The target was a head-to-tail stopper protein from Roseobacteraceae, possibly a single domain of it. Its site combined strands bearing charged and hydrophobic side chains with neighboring loops, one of them rich in glycine. The binder was a nanobody, and both chains are numbered sequentially.

Target: MTIDAGSASIFFDPAVFGTPATFFPVEGGSWPIDGIYSEAYALAQSGPGVASTAPIYTIDATTQPRTPTQDDRLTISGKGDFVVNDPQPDGSGLIRLILERA

Starting nanobody: EVQLQASGGGLVQAGGSLRLSCAASGSISSLGWLAWYRQSPGKERELVAKSWKSYRKYADSVKGRFTISNDAAKNTVDLQMNSLKPEDTAVYYCNADLQGPGYSYGDGNDVWGQGTQVTVSS

The two are predicted to dock like this:
């Protein structure tokens, strides 16, 4: 074992690189999370002459009490209130939360 | 603690309208989901509509006919029901998620109002 295992975790550290948020699961309660806020064009057809973006919040799914699901809520610091529409795991332990503004 | 009280039910002819109101004893701005459910005889309770902030979601069977709204000044969550059908006959219940300090994940932190009967005659 090497200290490099701790070094590998530095490349995605929500406490260092993330934007803080409060997560509100549908079961009640709340917990703090950190994630990367971004905006990306939705794959659902925008159609000619219509362009739209969706808010995305990418988090480390392995550090959560459970995996986020549709209708969970979050308040992202400096960004506002959101509802999880579509959680998309990426196979690396990260999950992209496609959000809808509340 | 938060308490909810539903009102506005009654008997109405098909095609008519009713407005249900759910009054909360605490501030609704500190709550999570605010919702209306209904239960018809012999069926399980089902979601009719829910809201949080400006987000709204409706059951397919009521889209375009029902509107959920909240009023922070009156501390109410209302359900405007238009174009009523006999299938809408049910006891309607309001529900709110409790959140914030003192509420634990997984404890089912919500509160239910008393039901109000809606009967739609053909």
């Amino acid at each position: 074992m090497t200290i490099d295992a701790g070094s590998a975790s530095i490349f995605f550290d929500p406490a260092v690189f993330g934007t803080p948020a409060t997560f509100f699961p549908v079961e009640g309660g709340s917990w703090p999370i950190d994630g990367i806020y971004s905006e990306a064009y939705a794959l659902a057809q925008s159609g000619p002459g219509v362009a739209s973006t969706a808010p995305i919040y990418t988090i480390d799914a392995t550090t959560q009490p459970r995996t986020p699901t549709q209708d969970d809520r979050l308040t992202i610091s400096g960004k506002g209130d959101f509802v999880v529409n579509d959680p998309q795991p990426d196979g690396s332990g990260l999950i992209r939360l496609i959000l809808e503004r509340a | 603690e938060v308490q909810l009280q539903a009102s506005g039910g009654g008997l109405v002819q098909a095609g008519g309208s009713l407005r249900l109101s759910c009054a909360a004893s605490g501030s609704i701005s500190s709550l999570g989901w605010l919702a209306w459910y209904r239960q018809s005889p012999g069926k399980e309770r089902e979601l009719v509509a829910k809201s949080w902030k400006s987000y709204r979601k409706y059951a397919d069977s009521v889209k375009g006919r029902f509107t959920i709204s909240n009023d922070a000044a009156k501390n109410t969550v209302d359900l405007q029901m238009n174009s009523l059908k006999p299938e809408d006959t049910a006891v309607y219940y309001c529900n709110a998620d409790l959140q914030g300090p003192g509420y634990s994940y997984g404890d089912g932190n919500d509160v239910w109002g008393q039901g109000t009967q809606v009967t739609v005659s053909s």

All structures and effects on binding were a prediction model's estimates, plausible but never measured. Each step made substitutions in the binder and was compared with the reference, the best design up to that point.

## Step 1: positions 32, 54 and 105

G32→S, S54→G and Y105→W together reduced predicted binding. S54 had hydrogen-bonded to the backbone of target A102, and Y105 had lain against target P25, E27, W31 and R66. Glycine removed the hydroxyl and tryptophan enlarged the ring, but without a reliable pose neither could be blamed.

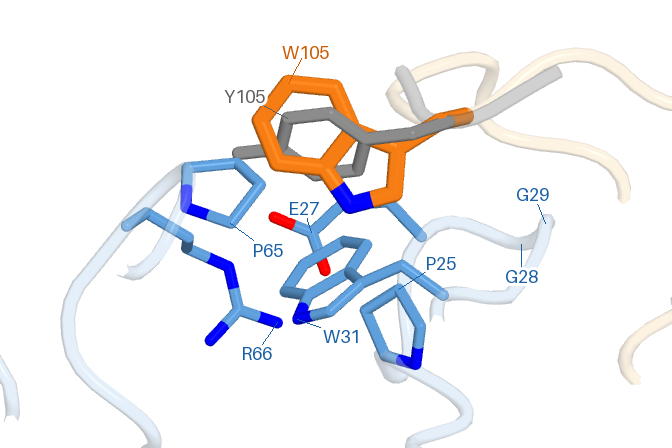
Y105→W near target P25, E27, W31 and R66, with the old side chain gray, the new one orange and the target blue. Each close-up shows one of several predicted models, with close polar atoms joined by dashes; the text goes by what most predictions agree on, which may be fewer bonds.

## Step 2: positions 54, 98 and 104

The calculation disfavored S54→K, L98→Y and S104→D. L98 and S104 had only grazed the target around G29. The variant could not be placed with confidence, though lysine may have been too long to replace the hydrogen-bonding serine.

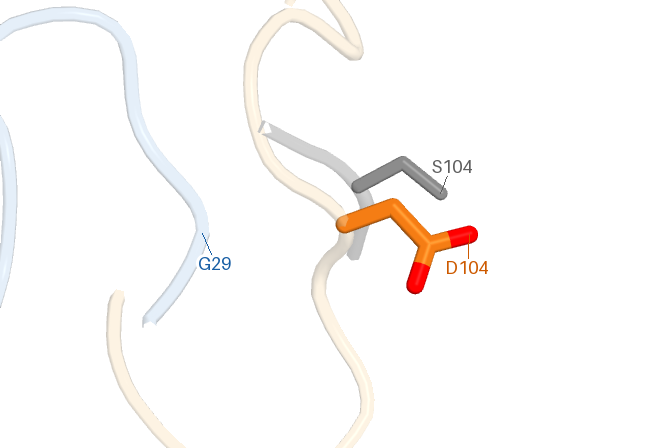
S104→D beside target G29.

## Step 3: positions 33 and 57

With W33→Y and K57→N, the design ranked lower and its placement became uncertain. W33 had covered target D71, R73 and V83 and hydrogen-bonded to the D71 backbone, while K57 formed a salt bridge with D71. A smaller ring and a neutral amide plausibly weakened this shared hold.

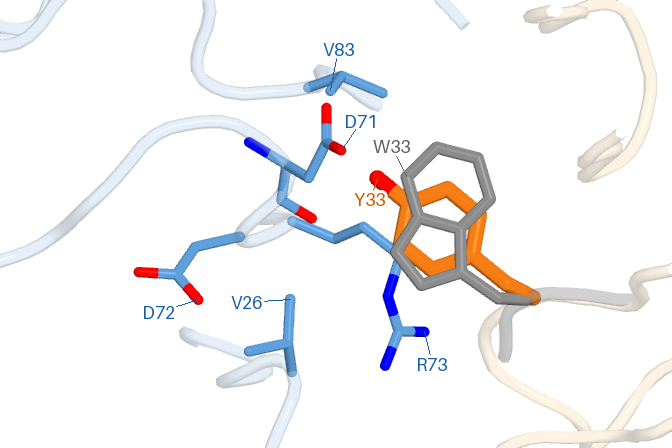
W33→Y overlaid on the earlier pose, near target D71, R73 and V83.

## Step 4: positions 103 and 104

Predicted binding fell with Y103→G and S104→P. Both original CDR3 residues had merely brushed the target's glycine-rich loop, so lost contacts explained little. No dependable pose emerged, perhaps because glycine and proline altered the shapes CDR3 could adopt.

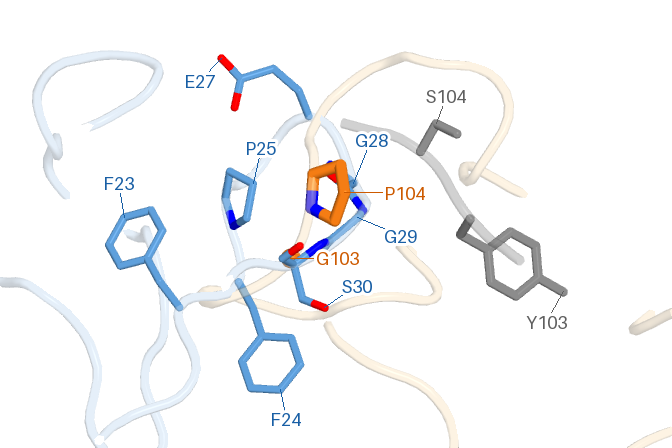
Y103→G and S104→P overlaid on the earlier pose, near target G28, G29 and S30.

## Step 5: positions 99, 106 and 109

Q99→R, G106→D and N109→M were disfavored, leaving no trustworthy pose. Q99 had touched target F24 and hydrogen-bonded to R73, while G106 and N109 lay by target G28. The substitutions risked putting like charges together, arginine near target R73 and aspartate near target E27.

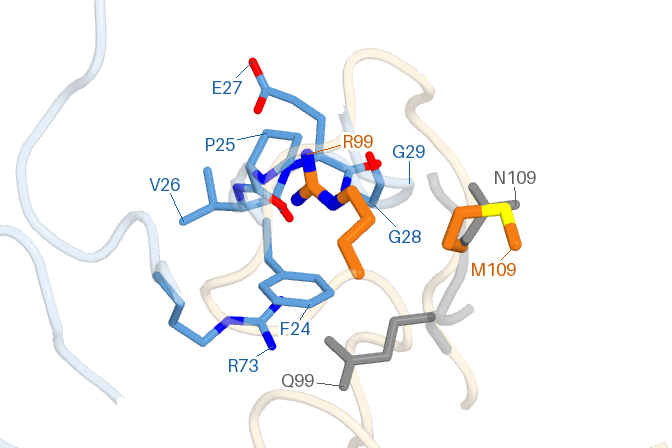
Q99→R and N109→M overlaid on the earlier pose, near target F24, G28 and R73.

## Step 6: positions 32 and 98

The pair G32→K and L98→I ranked lower. G32 in CDR1 had made only glancing contact with target R73, as had L98 with target G29. Lysine might have crowded or repelled the arginine, although the new arrangement was unresolved.

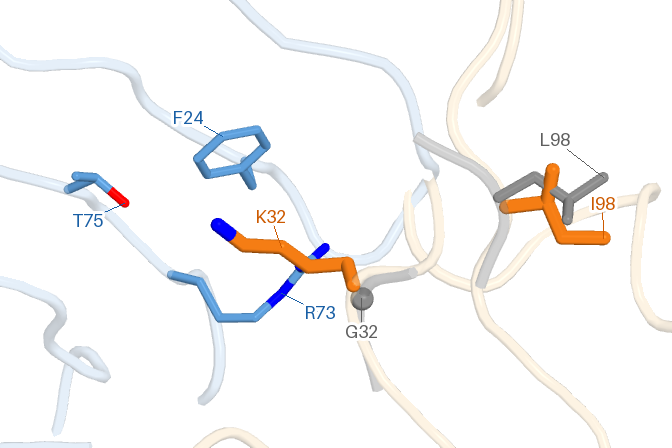
G32→K and L98→I overlaid on the earlier pose, near target F24, R73 and T75.

## Step 7: positions 32, 54 and 55

Combining G32→N, S54→D and Y55→T reduced predicted binding and left the pose in doubt. Y55 in CDR2 had rested on target V83, E100 and A102, a span threonine could hardly cover. Aspartate also brought negative charge toward the target's C terminus.

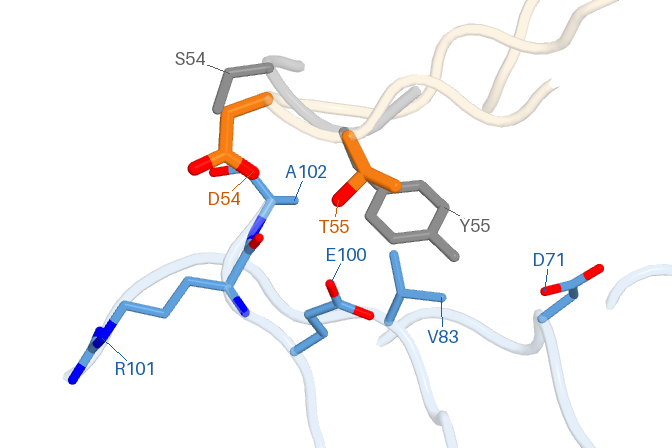
Y55→T and S54→D overlaid on the earlier pose, near target V83, E100 and A102.

## Step 8: positions 57 and 108

K57→R with G108→D ranked below the reference. Arginine kept the charge that had paired K57 with target D71, and G108 had made no lasting contact. With no convincing pose, the contacts offered no explanation.

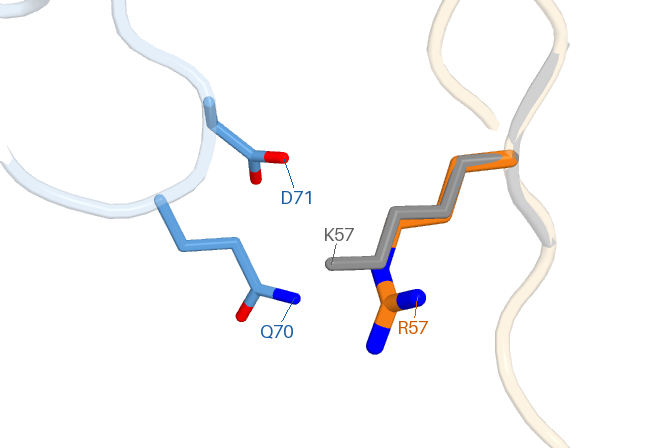
K57→R overlaid on the earlier pose, near target Q70 and D71.

## Step 9: positions 32 and 106

G32→L and G106→S were disfavored, and the binder found no clear position. The glycines had just reached the target, G32 at its R73 and G106 at its E27 and G28. Added side chains may have cost room or backbone freedom.

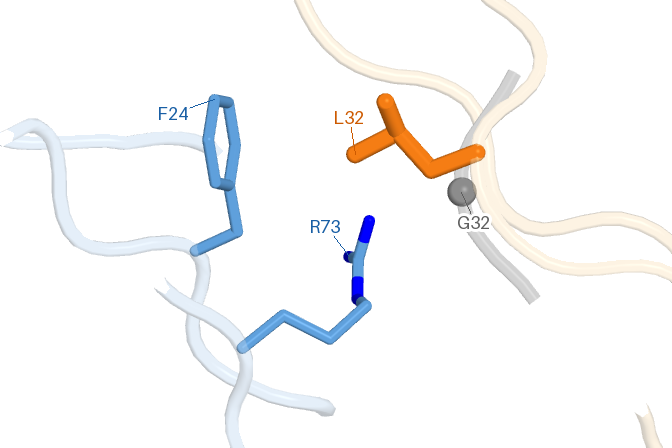
G32→L overlaid on the earlier pose, near target F24 and R73.

## Step 10: positions 32 and 52

Predicted binding dropped with G32→K and W52→Y. W52 in CDR2 had spread across target R73, D81, V83 and A102. Tyrosine offered less surface, but the pose was unreliable, and the lysine had already appeared in a lower-ranked variant.

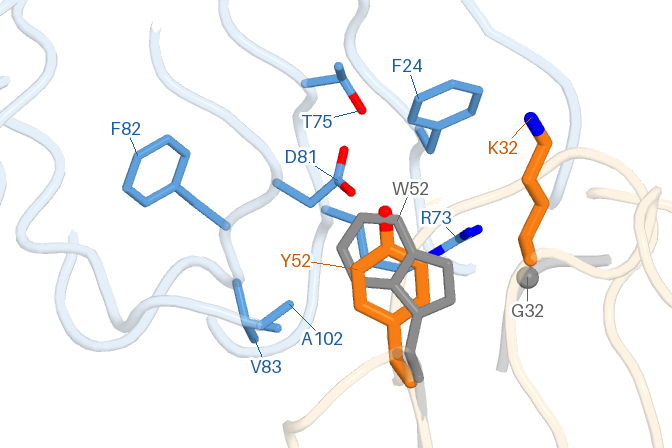
W52→Y and G32→K overlaid on the earlier pose, near target R73, D81 and V83.

## Step 11: positions 52 and 99

The variant carrying W52→N and Q99→L ranked lower, without a settled pose. Asparagine gave up the broad ring over target V83, and leucine could not reproduce the hydrogen bond from Q99 to target R73. Either loss could have mattered.

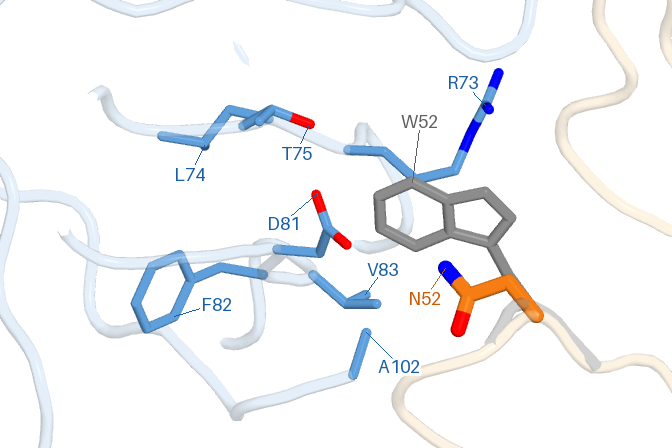
W52→N overlaid on the earlier pose, near target R73, D81, V83 and A102.

## Step 12: positions 97 and 110

D97→N and D110→N improved predicted binding, and the variant became the reference. D97 had only skimmed target V26 and R73, whereas N97 hydrogen-bonded to the V26 backbone. Position 110, previously out of steady contact, now lightly met target E27. Unlike carboxylates, amides can donate hydrogen bonds, and shedding negative charge probably also eased the approach to E27.

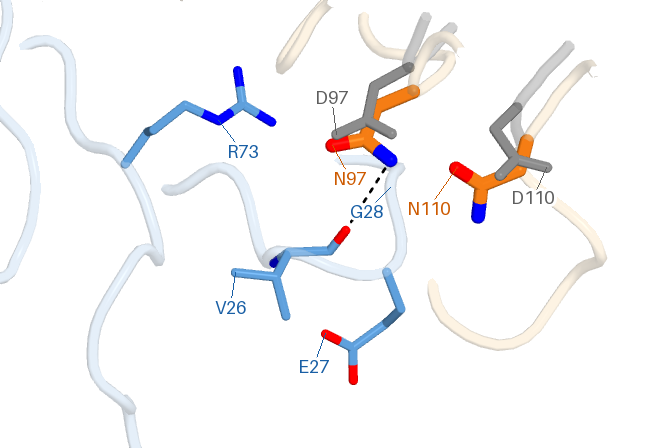
D97→N and D110→N near target V26, E27, G28 and R73.

## Step 13: positions 100 and 105

Predicted binding was essentially unchanged by G100→F and Y105→F, which were not kept. Position 100 went from a slight touch on target S30 to a hydrogen bond through its own backbone. F105 retained the packing on target P25, E27, W31, P65 and R66 but lost the tyrosine's hydrogen bond to E27. The effects may have cancelled, or both been small.

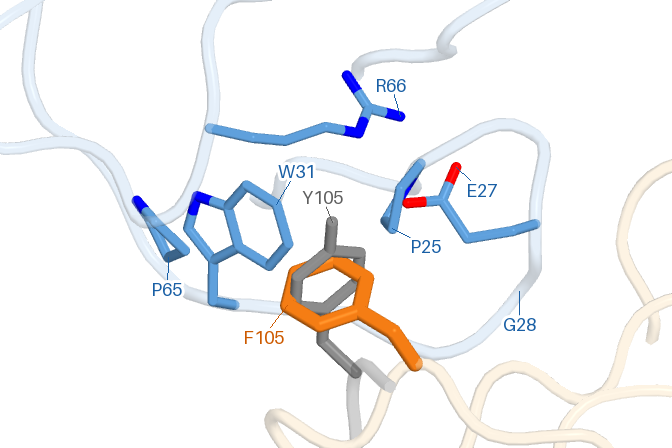
Y105→F near target P25, E27, W31, P65 and R66.

## Step 14: positions 54 and 110

S54→I and N110→T sharply reduced predicted binding. In the reference, S54 only brushed target A102 and N110 target E27. Such light contacts did not account for so large a fall, and the variant had no credible pose to inspect.

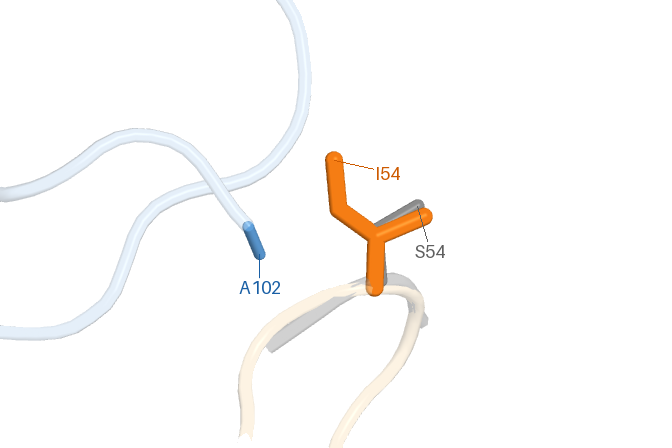
S54→I overlaid on the earlier pose, beside target A102.

## Step 15: positions 31 and 105

The calculation strongly disfavored L31→R with Y105→P and gave no firm placement. L31 had lacked steady contact, but Y105 had covered the patch around target W31 and hydrogen-bonded to E27. Proline likely forfeited those interactions while constraining CDR3.

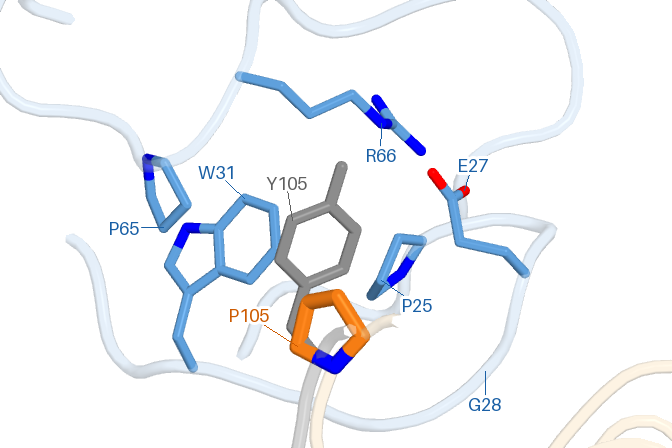
Y105→P overlaid on the earlier pose, near target P25, E27, W31 and R66.

## Step 16: positions 54 and 55

With S54→H and Y55→D, the design ranked far lower and could not be reliably positioned. Besides lying on target V83 and A102, Y55 had hydrogen-bonded to target E100. Aspartate removed the ring and may have been repelled by that glutamate.

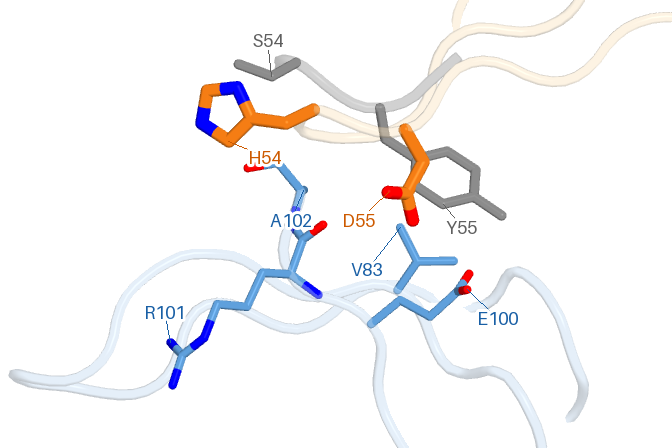
Y55→D and S54→H overlaid on the earlier pose, near target V83, E100 and A102.

## Step 17: positions 54 and 100

S54→T and G100→R were favored and carried forward. T54, like the serine, sat lightly against target A102. R100 replaced a faint contact with backbone hydrogen bonding to target S30, and binder G102 also paired with the S30 backbone. Binder Y103 moved onto target W31 and P65 as Y105 left target P25 and W31. The gain thus seemed to come from a rearranged CDR3, with no salt bridge from the arginine.

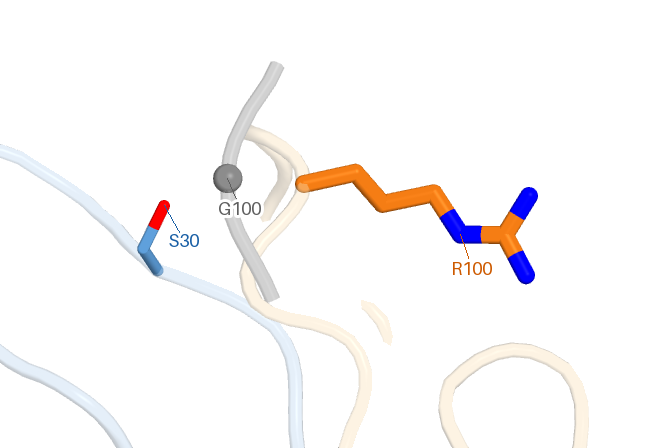
G100→R beside target S30.

## Step 18: positions 29, 99 and 104

S29→D, Q99→N and S104→R ranked higher and gave a new reference. The shorter N99 kept the glutamine's packing on target F24 and its hydrogen bonds to target S30 and R73. Binder position 29 stayed clear of the target, and position 104 lost its slight contact with target E27 and G28. These contacts did not explain the improvement.

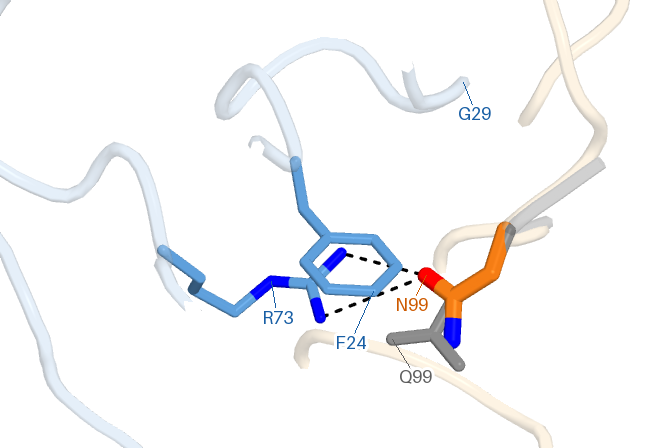
Q99→N near target F24, G29 and R73.

## Step 19: positions 54, 98 and 109

Predicted binding was greatly reduced by T54→N, L98→A and N109→G. The hydrogen bond that T54 by then made to the target's A102 backbone disappeared, as did L98's backbone pairing with target G29 and N109's packing on target G28 and G29. Binder N99 also lost its bond to target S30, while Y105 returned to target P25, W31 and P65. The smaller side chains may have let CDR3 slip back toward its earlier arrangement.

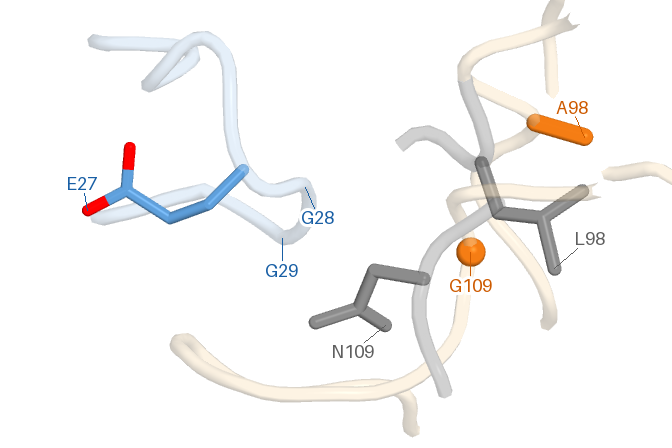
N109→G and L98→A near target E27, G28 and G29.

## The final design

The best design came from step 18 and carried S29→D, S54→T, D97→N, Q99→N, G100→R, S104→R and D110→N. It ranked far above the start, with moderate confidence in its modelled interface.

Final nanobody: EVQLQASGGGLVQAGGSLRLSCAASGSIDSLGWLAWYRQSPGKERELVAKSWKTYRKYADSVKGRFTISNDAAKNTVDLQMNSLKPEDTAVYYCNANLNRPGYRYGDGNNVWGQGTQVTVSS

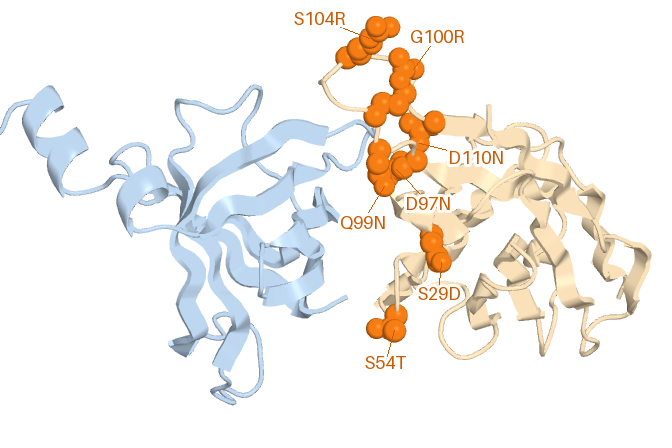
The final complex, with the target pale blue, the binder pale orange and side chains that differ from the start as orange spheres.

## What the predictions favored

On the target's strands, the predictions favored broad aromatics flanked by positive charges. Binder W33, W52 and Y55 surrounded target V83, K50 and K57 paired with target D71, and K53 paired with target D81. Binder position 54 appeared to suit a small hydroxyl side chain beside target A102.

Along target V26 to S30, the favored binder offered neutral amides and backbone hydrogen bonds. Its N97 and N110 bonded to the target backbone, L98, R100 and G102 paired with it, and N109 packed alongside. An amide at binder position 99 met target R73, and a tyrosine, finally Y103, covered target P25, W31 and P65.

The calculation disfavored variants that shrank the aromatics at 33, 52 or 55, replaced the binder's G32, put proline at 104 or 105, or trimmed L98 and N109. Acidic side chains near target E27 or E100 also seemed best avoided. Because substitutions always came in groups, each of these preferences remained an inference.